Student: The target is a glycosyltransferase from Pseudomonadota, with this sequence: MIDTLIVVKNNHYGLTRDAELLAGAIREFGVSVEVVGISERKLVDRLVGRKLARRAVHIERVFPQWLSAAQENFLIPNQERFPRRHLRRLRRCDLILTKTMEACGAFAGQGVPIEHLGFTSEDRFDPAVVRNWSRVLHLAGGSTLKGTDDVISLWDRHPEWPELVLVQKRQNAPARVADNVKLITGYIDDADLRRLQNECGIHLCPSRSEGWGHNIVEGLSCGALVITTDGAPMNEHIRPEFGLLVAAERSEARHLGTNHFVGLQALEQAIGAAIGMSWSAKQRMGELARQRFVEIDSGFHARAKQLLGSSSLPIER

The starting binder is: SKEVEQFAEFAKKLVKRVSSSPEALIKAIEFLERQAKGNEDNKDIAEKMLKILRKKLKKFEKKKKKK

Folding the sequences together gives this model.
Amino acid sequence: MIDTLIVVKNNHYGLTRDAELLAGAIREFGVSVEVVGISERKLVDRLVGRKLARRAVHIERVFPQWLSAAQENFLIPNQERFPRRHLRRLRRCDLILTKTMEACGAFAGQGVPIEHLGFTSEDRFDPAVVRNWSRVLHLAGGSTLKGTDDVISLWDRHPEWPELVLVQKRQNAPARVADNVKLITGYIDDADLRRLQNECGIHLCPSRSEGWGHNIVEGLSCGALVITTDGAPMNEHIRPEFGLLVAAERSEARHLGTNHFVGLQALEQAIGAAIGMSWSAKQRMGELARQRFVEIDSGFHARAKQLLGSSSLPIER
Amino acid sequence: SKEVEQFAEFAKKLVKRVSSSPEALIKAIEFLERQAKGNEDNKDIAEKMLKILRKKLKKFEKKKKKK
């Protein structure tokens, strides 16, 4: 019998990353862990209720086909992607482990104990790469929730701004970009991406919603100046001493979370401030950003050991 | 310093990028004027690039008068 199963849906890139980060942390305590997909539950085992593990940790949402595979069932939710119709599945959970404080509020009152786990991201820092405090990075990938249309429209209006490096999947990418935008739509190997994350001193993350915000936290890990939305949960990672928060002009519900839409003028002003700031001031802020990443990562490992260690926690209801 | 060298590289790319548009030249001039005032380390480079940009803008103003 394995100690812990981590259950994920069909391998969305970000969700696979979450499972790998969590599994890595659990292995550090000497706890056996296996990552499984939702379709990997054998029908015979499900029908007879075969236990495969002491604990199952469901990522993003509750997967009914895996509930009978473990003695305990925990959920690590993404509130912005959690369908309201799935709330009734929470009765089958013994504990909700939240990545963010916003998620604590989003799942309150469902009759299931909640513990704040926090989370982490991969440490992307590479001290061999020379930082350019004039270059801006925006990692949109395949998502439409990163505020990429606002970013593109602002670079269309600002030929005087430094180069924007824009990483976006081809299906979402614009046909044309301004001359000061470097658009990357094809394959980028991990070493090249890591170099860009360290070379670009300003990371632009005006996300409308996040489950965790890996782009934000990876930017902190690189000691970059991060610009992000002043709305939960994005603003949980950033303090004014080392980053820039951009006011949202409107918000709307998204599942159990909230989409926050930055004001275009506020975003323009924050980008201009970051560009206009002295390079030594940005470097000082970047040192504090790096310290923030270390704080986030060590806090996650400490809480994960406490909450997911070798003994069952007494859960009071 | 490395900061000044990187600003110089940025400023050279800026001049090349904006040279074909009077609207872009105006924005770049305004941007570099702020840099020259607000950042002593970059002042000399910003002023050199301003001379180049102002000359290029003047060529567009000369063409406009001929029409």

All structures and outcomes here are model predictions, and experiments might show something different.

What happens with the binder replacements S19A and S21N?

Tutor: By the model, this design is about as likely to bind as the start, which remains the running best. Position 19 in helix 1 and position 21 in the following loop make no lasting contact with the target before or after.

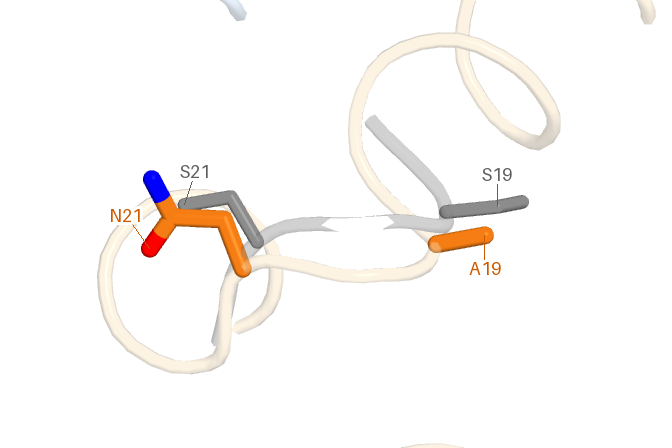
S19A and S21N, with old side chains gray and new ones orange; target residues, otherwise blue, are too distant to appear. These views use one predicted model apiece and draw its polar contacts as dashes; only those that persist from model to model count as bonds in the text.

Student: What about R34T, G38N, N42K and E61K together?

Tutor: The model finds this design more likely to bind, and it becomes the running best. None of these positions in helices 2 and 3 steadily touches the target, but binder E3 gains a hydrogen bond to the backbone of target W279. The benefit may be indirect, and no single replacement can be credited.

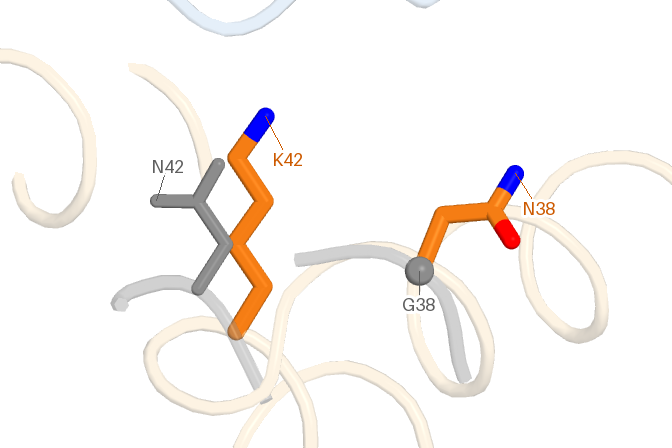
N42K and G38N, with no target residue near enough to draw.

Student: How do E3D and I45V fare on that background?

Tutor: Binding becomes far less likely in the prediction, so neither is kept. Aspartate in helix 1 still touches target W279 but loses the backbone hydrogen bond, perhaps because it is one carbon shorter. Other contacts rearrange, with binder Q6 leaving target W279 and binder F10 leaving target W161. Position 45 stays off the interface, though valine could affect helix 3.

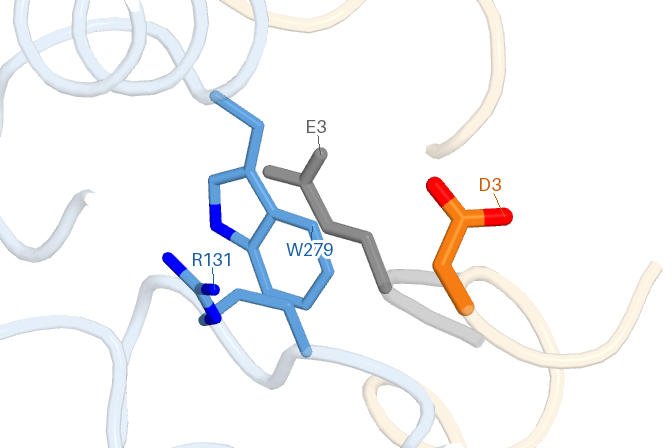
E3D beside target R131 and W279, with the old binder laid onto the new pose.

Student: And K2R, A24L, F31Y and Q35H?

Tutor: This design is much less likely to bind, by the model, and is dropped. In the running best, binder A24 rests on target P159 and binder F31 on target E160 and I275, while binder K2 and Q35 only graze the surface. Larger side chains might crowd helix 2, but the variant has no reliable placement to confirm that.

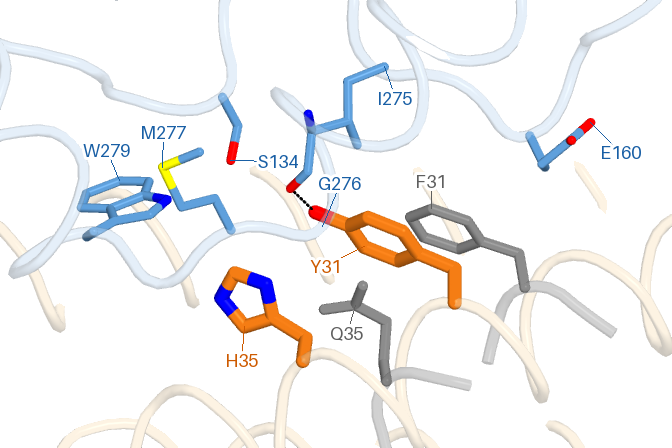
F31Y and Q35H near target S134, E160, I275, G276, M277 and W279.

Student: What does A28H do alone?

Tutor: It makes predicted binding far less likely, so alanine stays. Binder A28, in helix 2, just brushes target E160, and with histidine the model cannot settle on a bound arrangement. I infer that there is too little room for a ring.

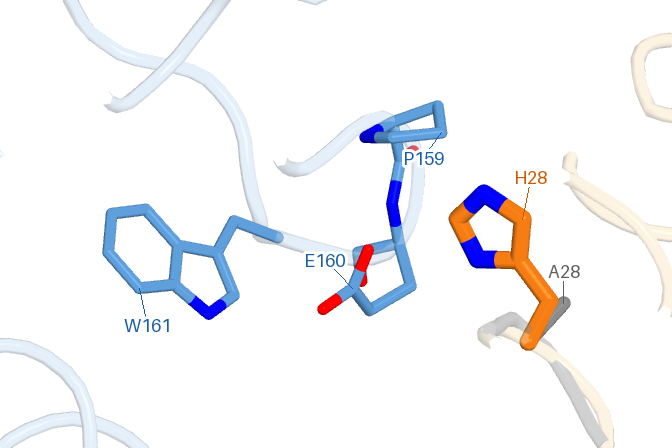
A28H laid onto the earlier design's pose, near target P159, E160 and W161.

Student: Suppose helix 1 takes E3L and F10Y.

Tutor: The modelled chance of binding is about unchanged, and the running best stands. Leucine gives up the hydrogen bond to target W279 but lies against target W133 and W279. Tyrosine retains target P162, trades target W161 for S134, and hydrogen bonds to the backbone of target E160. The pair is tolerated, possibly because gains offset losses.

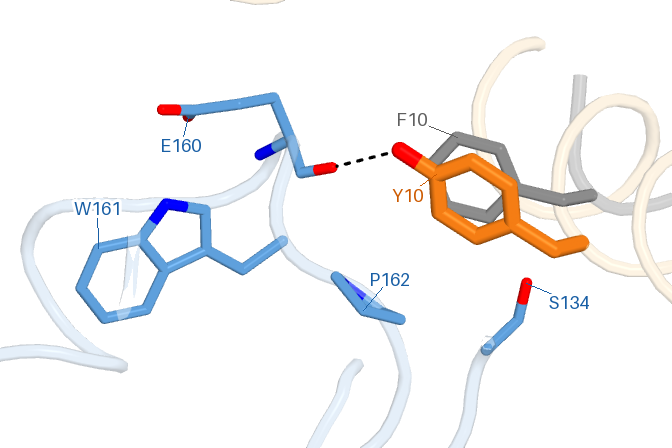
F10Y among target S134, E160, W161 and P162.

Student: What comes of R17M and K27Q?

Tutor: The design is far less likely to bind, according to the model, and both are discarded. Binder R17 hydrogen bonds to the backbone of target P159 and W161 and touches target D179 and N180. Binder K27 bonds to the backbone of target R157 and lies against target E160. Both replacements remove positive charge near acidic residues, and methionine cannot donate side-chain hydrogen bonds. Either could explain why no dependable pose emerges.

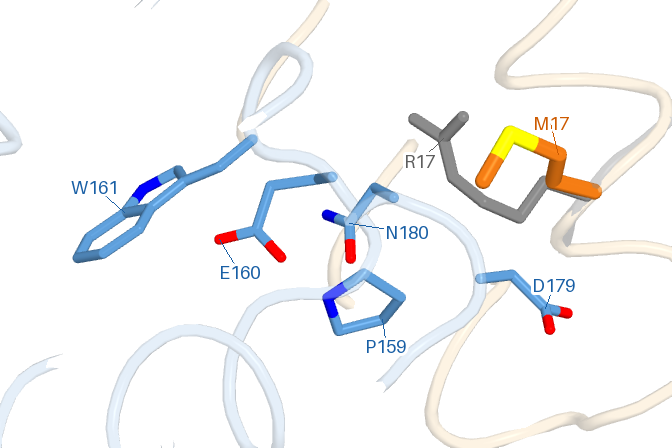
R17M laid onto the earlier design's pose, with target P159, E160, W161, D179 and N180.

Student: How about P22E?

Tutor: Predicted binding is much less likely, so proline is retained. Neither residue holds a contact with the target. Binder E3 loses its hydrogen bond to target W279, while binder Q6 and V18 gain contacts, which hardly explains so large a drop. Proline may help set the start of helix 2.

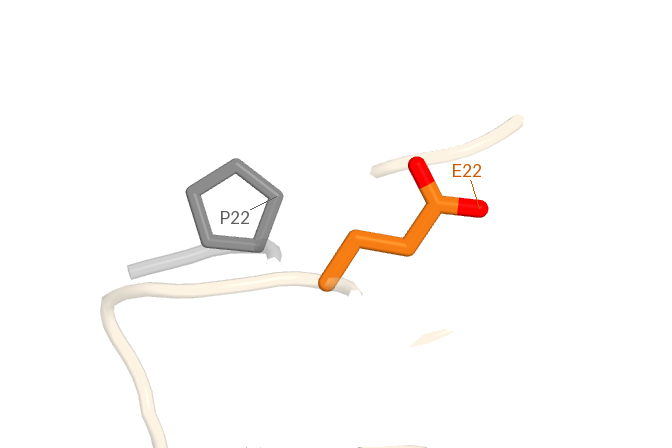
P22E, with no target residue close enough to show.

Student: What follows from A24G and K59E?

Tutor: This pair makes binding more likely, by the model, and joins the running best. Without its methyl group, position 24 only skims target P159, and binder V18 now rests against that proline. The smaller residue may let the helices settle differently, but K59E, off the interface in helix 3, could also contribute.

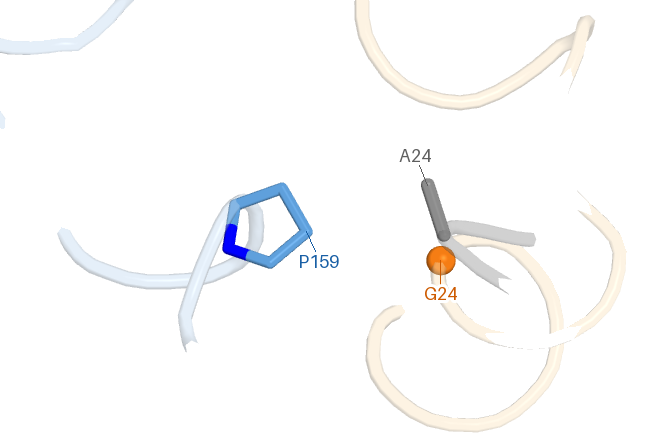
A24G beside target P159.

Student: What do E3A and L14A do?

Tutor: They leave the design far less likely to bind, by the model, and are rejected. Binder E3 leans on target W279 and binder L14 on target E160. Alanines probably reach neither, removing support along helix 1, although no credible pose shows this.

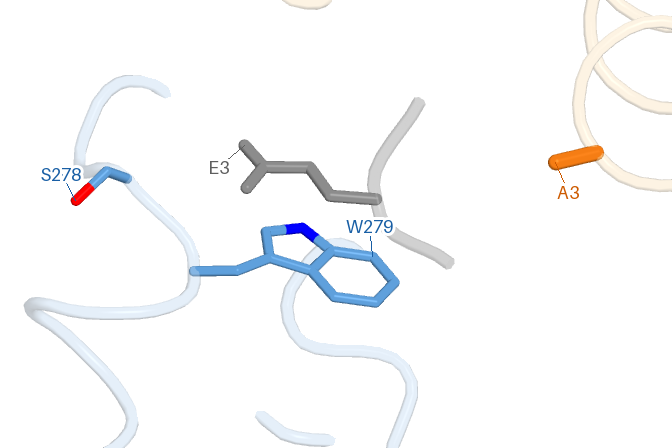
E3A laid onto the earlier design's pose, beside target S278 and W279.

Student: Then what about Q6M, G24A, L25M and M49Y?

Tutor: The model rates binding about equally likely, so none is carried forward. Binder M6 meets target V130 and N132 instead of W279, and binder A24 regains target P159. Binder positions 25 and 49 remain out of contact. Helix 2 adds contacts, including a hydrogen bond from binder Q35 to the backbone of target I275, but there is no net advantage.

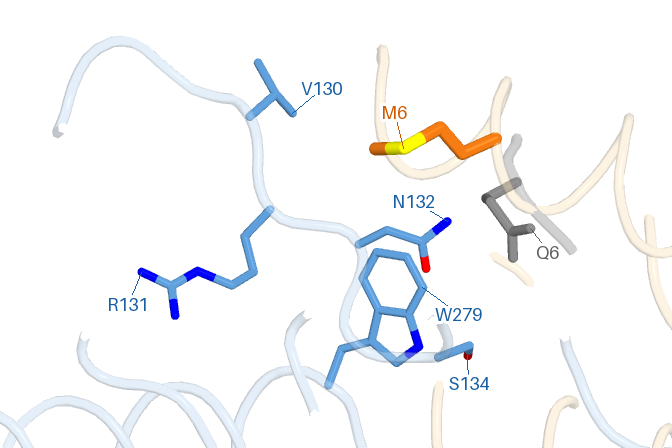
Q6M near target V130, R131, N132, S134 and W279.

Student: How does a design with Q6L, K27R, A28H and F31R do?

Tutor: It is far less likely to bind in the model and is set aside. No trustworthy pose shows its contacts. A28H is already damaging alone and may suffice. In addition, F31R puts a charge where phenylalanine meets the nonpolar target I275, K27R alters the hydrogen bond donor to target R157, and Q6L changes a neighbor of target W279.

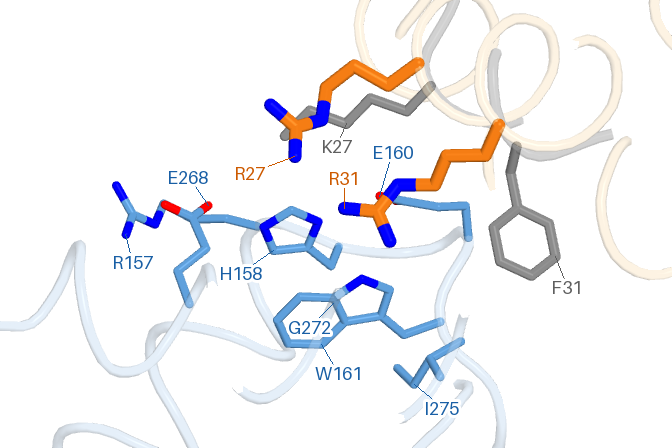
F31R and K27R laid onto the earlier design's pose, near target R157, E160, W161 and I275.

Student: And Q35H with A46I?

Tutor: The predicted likelihood of binding falls sharply, so the running best holds. Unlike glutamine here, histidine hydrogen bonds to the backbone of target I275 and touches target G276. Binder position 46 stays off the interface, and binder F10 loses target W161. The contacts, mostly gains, do not explain the fall.

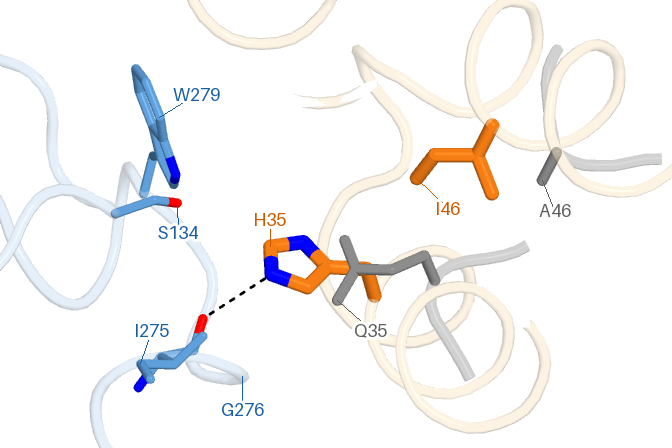
Q35H and A46I with target S134, I275, G276 and W279.

Student: What about K2E, E3K, K27Q and F31P?

Tutor: By the model, binding is far less likely, and none is kept. The binder's charges reverse beside target V130 and W279, the lysine next to target E160 disappears, and proline probably distorts helix 2. Without a reliable pose, their effects cannot be separated.

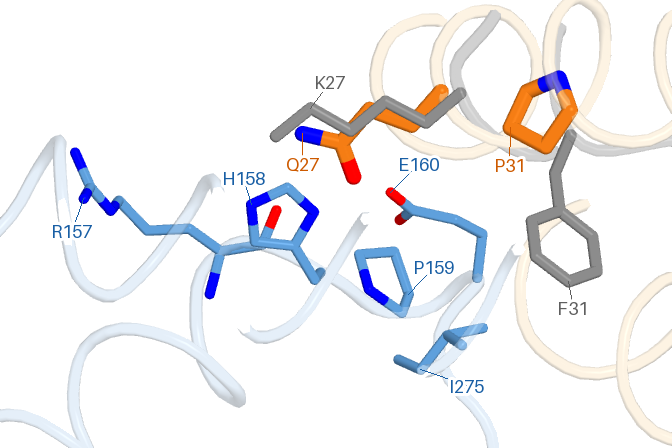
K27Q and F31P laid onto the earlier design's pose, near target R157, P159, E160 and I275.

Student: How does Q35H fare by itself?

Tutor: That design is much less likely to bind, by the model, so glutamine stays. Histidine merely grazes target I275, where glutamine has no steady contact. This isolates the replacement as harmful, though the contacts do not say why.

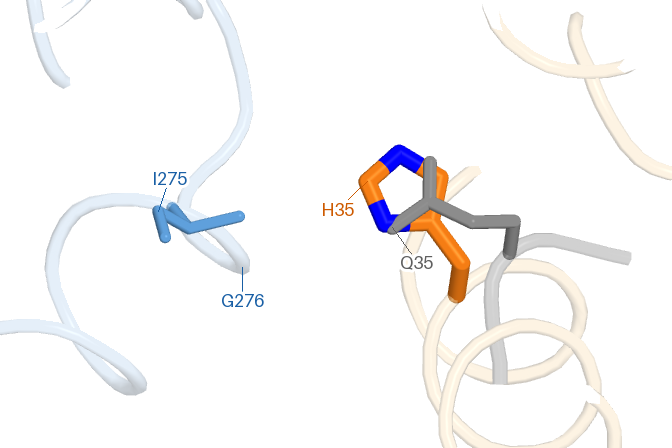
Q35H beside target I275 and G276.

Student: What does F31L do?

Tutor: It makes the design more likely to bind in the model, giving a new running best. Leucine preserves the contacts with target E160 and I275 and adds target W161, which binder F10 exchanges for target S134. Binder Q6 gains a hydrogen bond to the backbone of target R131, and binder F7 reaches target W279. A smaller hydrophobic side chain that still suits a helix may let helices 1 and 2 seat better.

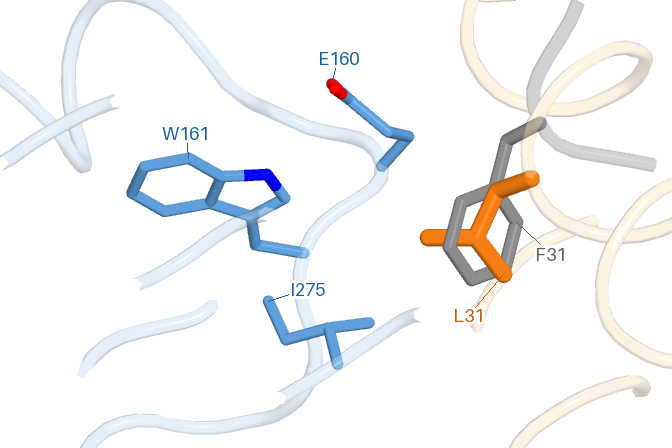
F31L among target E160, W161 and I275.

Student: And E3A with Q35H?

Tutor: Binding is predicted to be far less likely, so neither is adopted. Alanine trims the side chain lying on target W279, and histidine replaces a glutamine that now hydrogen bonds to the backbone of target I275. Both may contribute, but the variant cannot be placed with confidence.

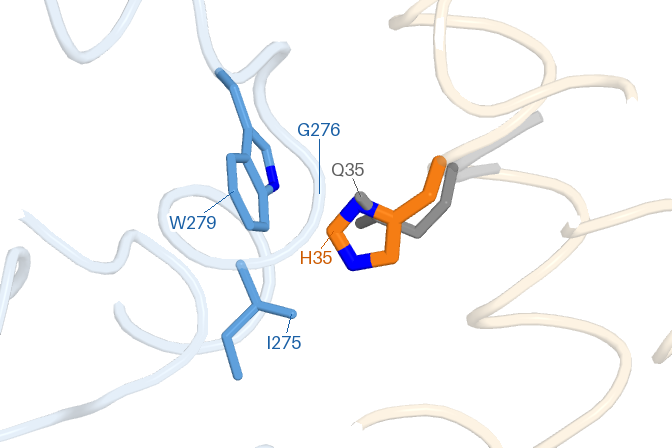
Q35H laid onto the earlier design's pose, near target I275, G276 and W279.

Student: Which design is best overall?

Tutor: The one carrying A24G, F31L, R34T, G38N, N42K, K59E and E61K, which the model finds far more likely to bind than the start: SKEVEQFAEFAKKLVKRVSSSPEGLIKAIELLETQAKNNEDKKDIAEKMLKILRKKLKEFKKKKKKK

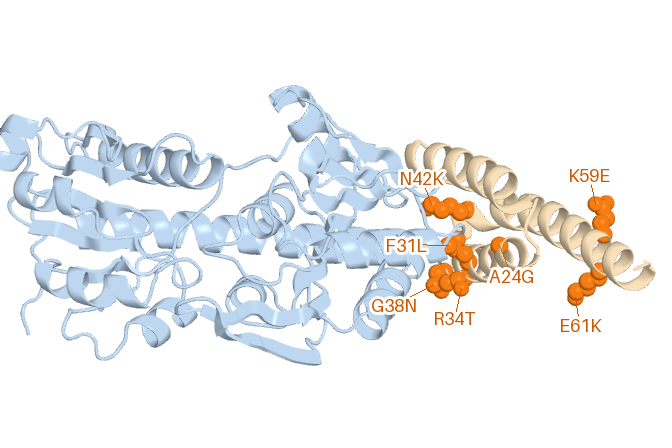
The final complex, with the target pale blue, the binder pale orange and side chains that differ from the start as orange spheres.

Student: What does this target want from a binder?

Tutor: The predictions favor positive hydrogen bond donors, binder R17 and K27, facing the backbone between target R157 and W161. Hydrophobic binder residues F10, L14, V18 and L31 cover target P159 to P162, with leucine preferred over phenylalanine at 31. Binder E3, Q6, F7 and K42 surround target W279, while polar binder residues T34, Q35, N38 and N39 follow target I275 to W279.

The predictions also favor keeping binder P22, small residues at 24 and 28, and probably enough reach at 3, where glutamate or leucine can serve. They argue against histidine at 28 or 35. Losing the positive charges at 17 and 27, or putting arginine or proline at 31, also looks unfavorable, though that evidence comes only from combined replacements.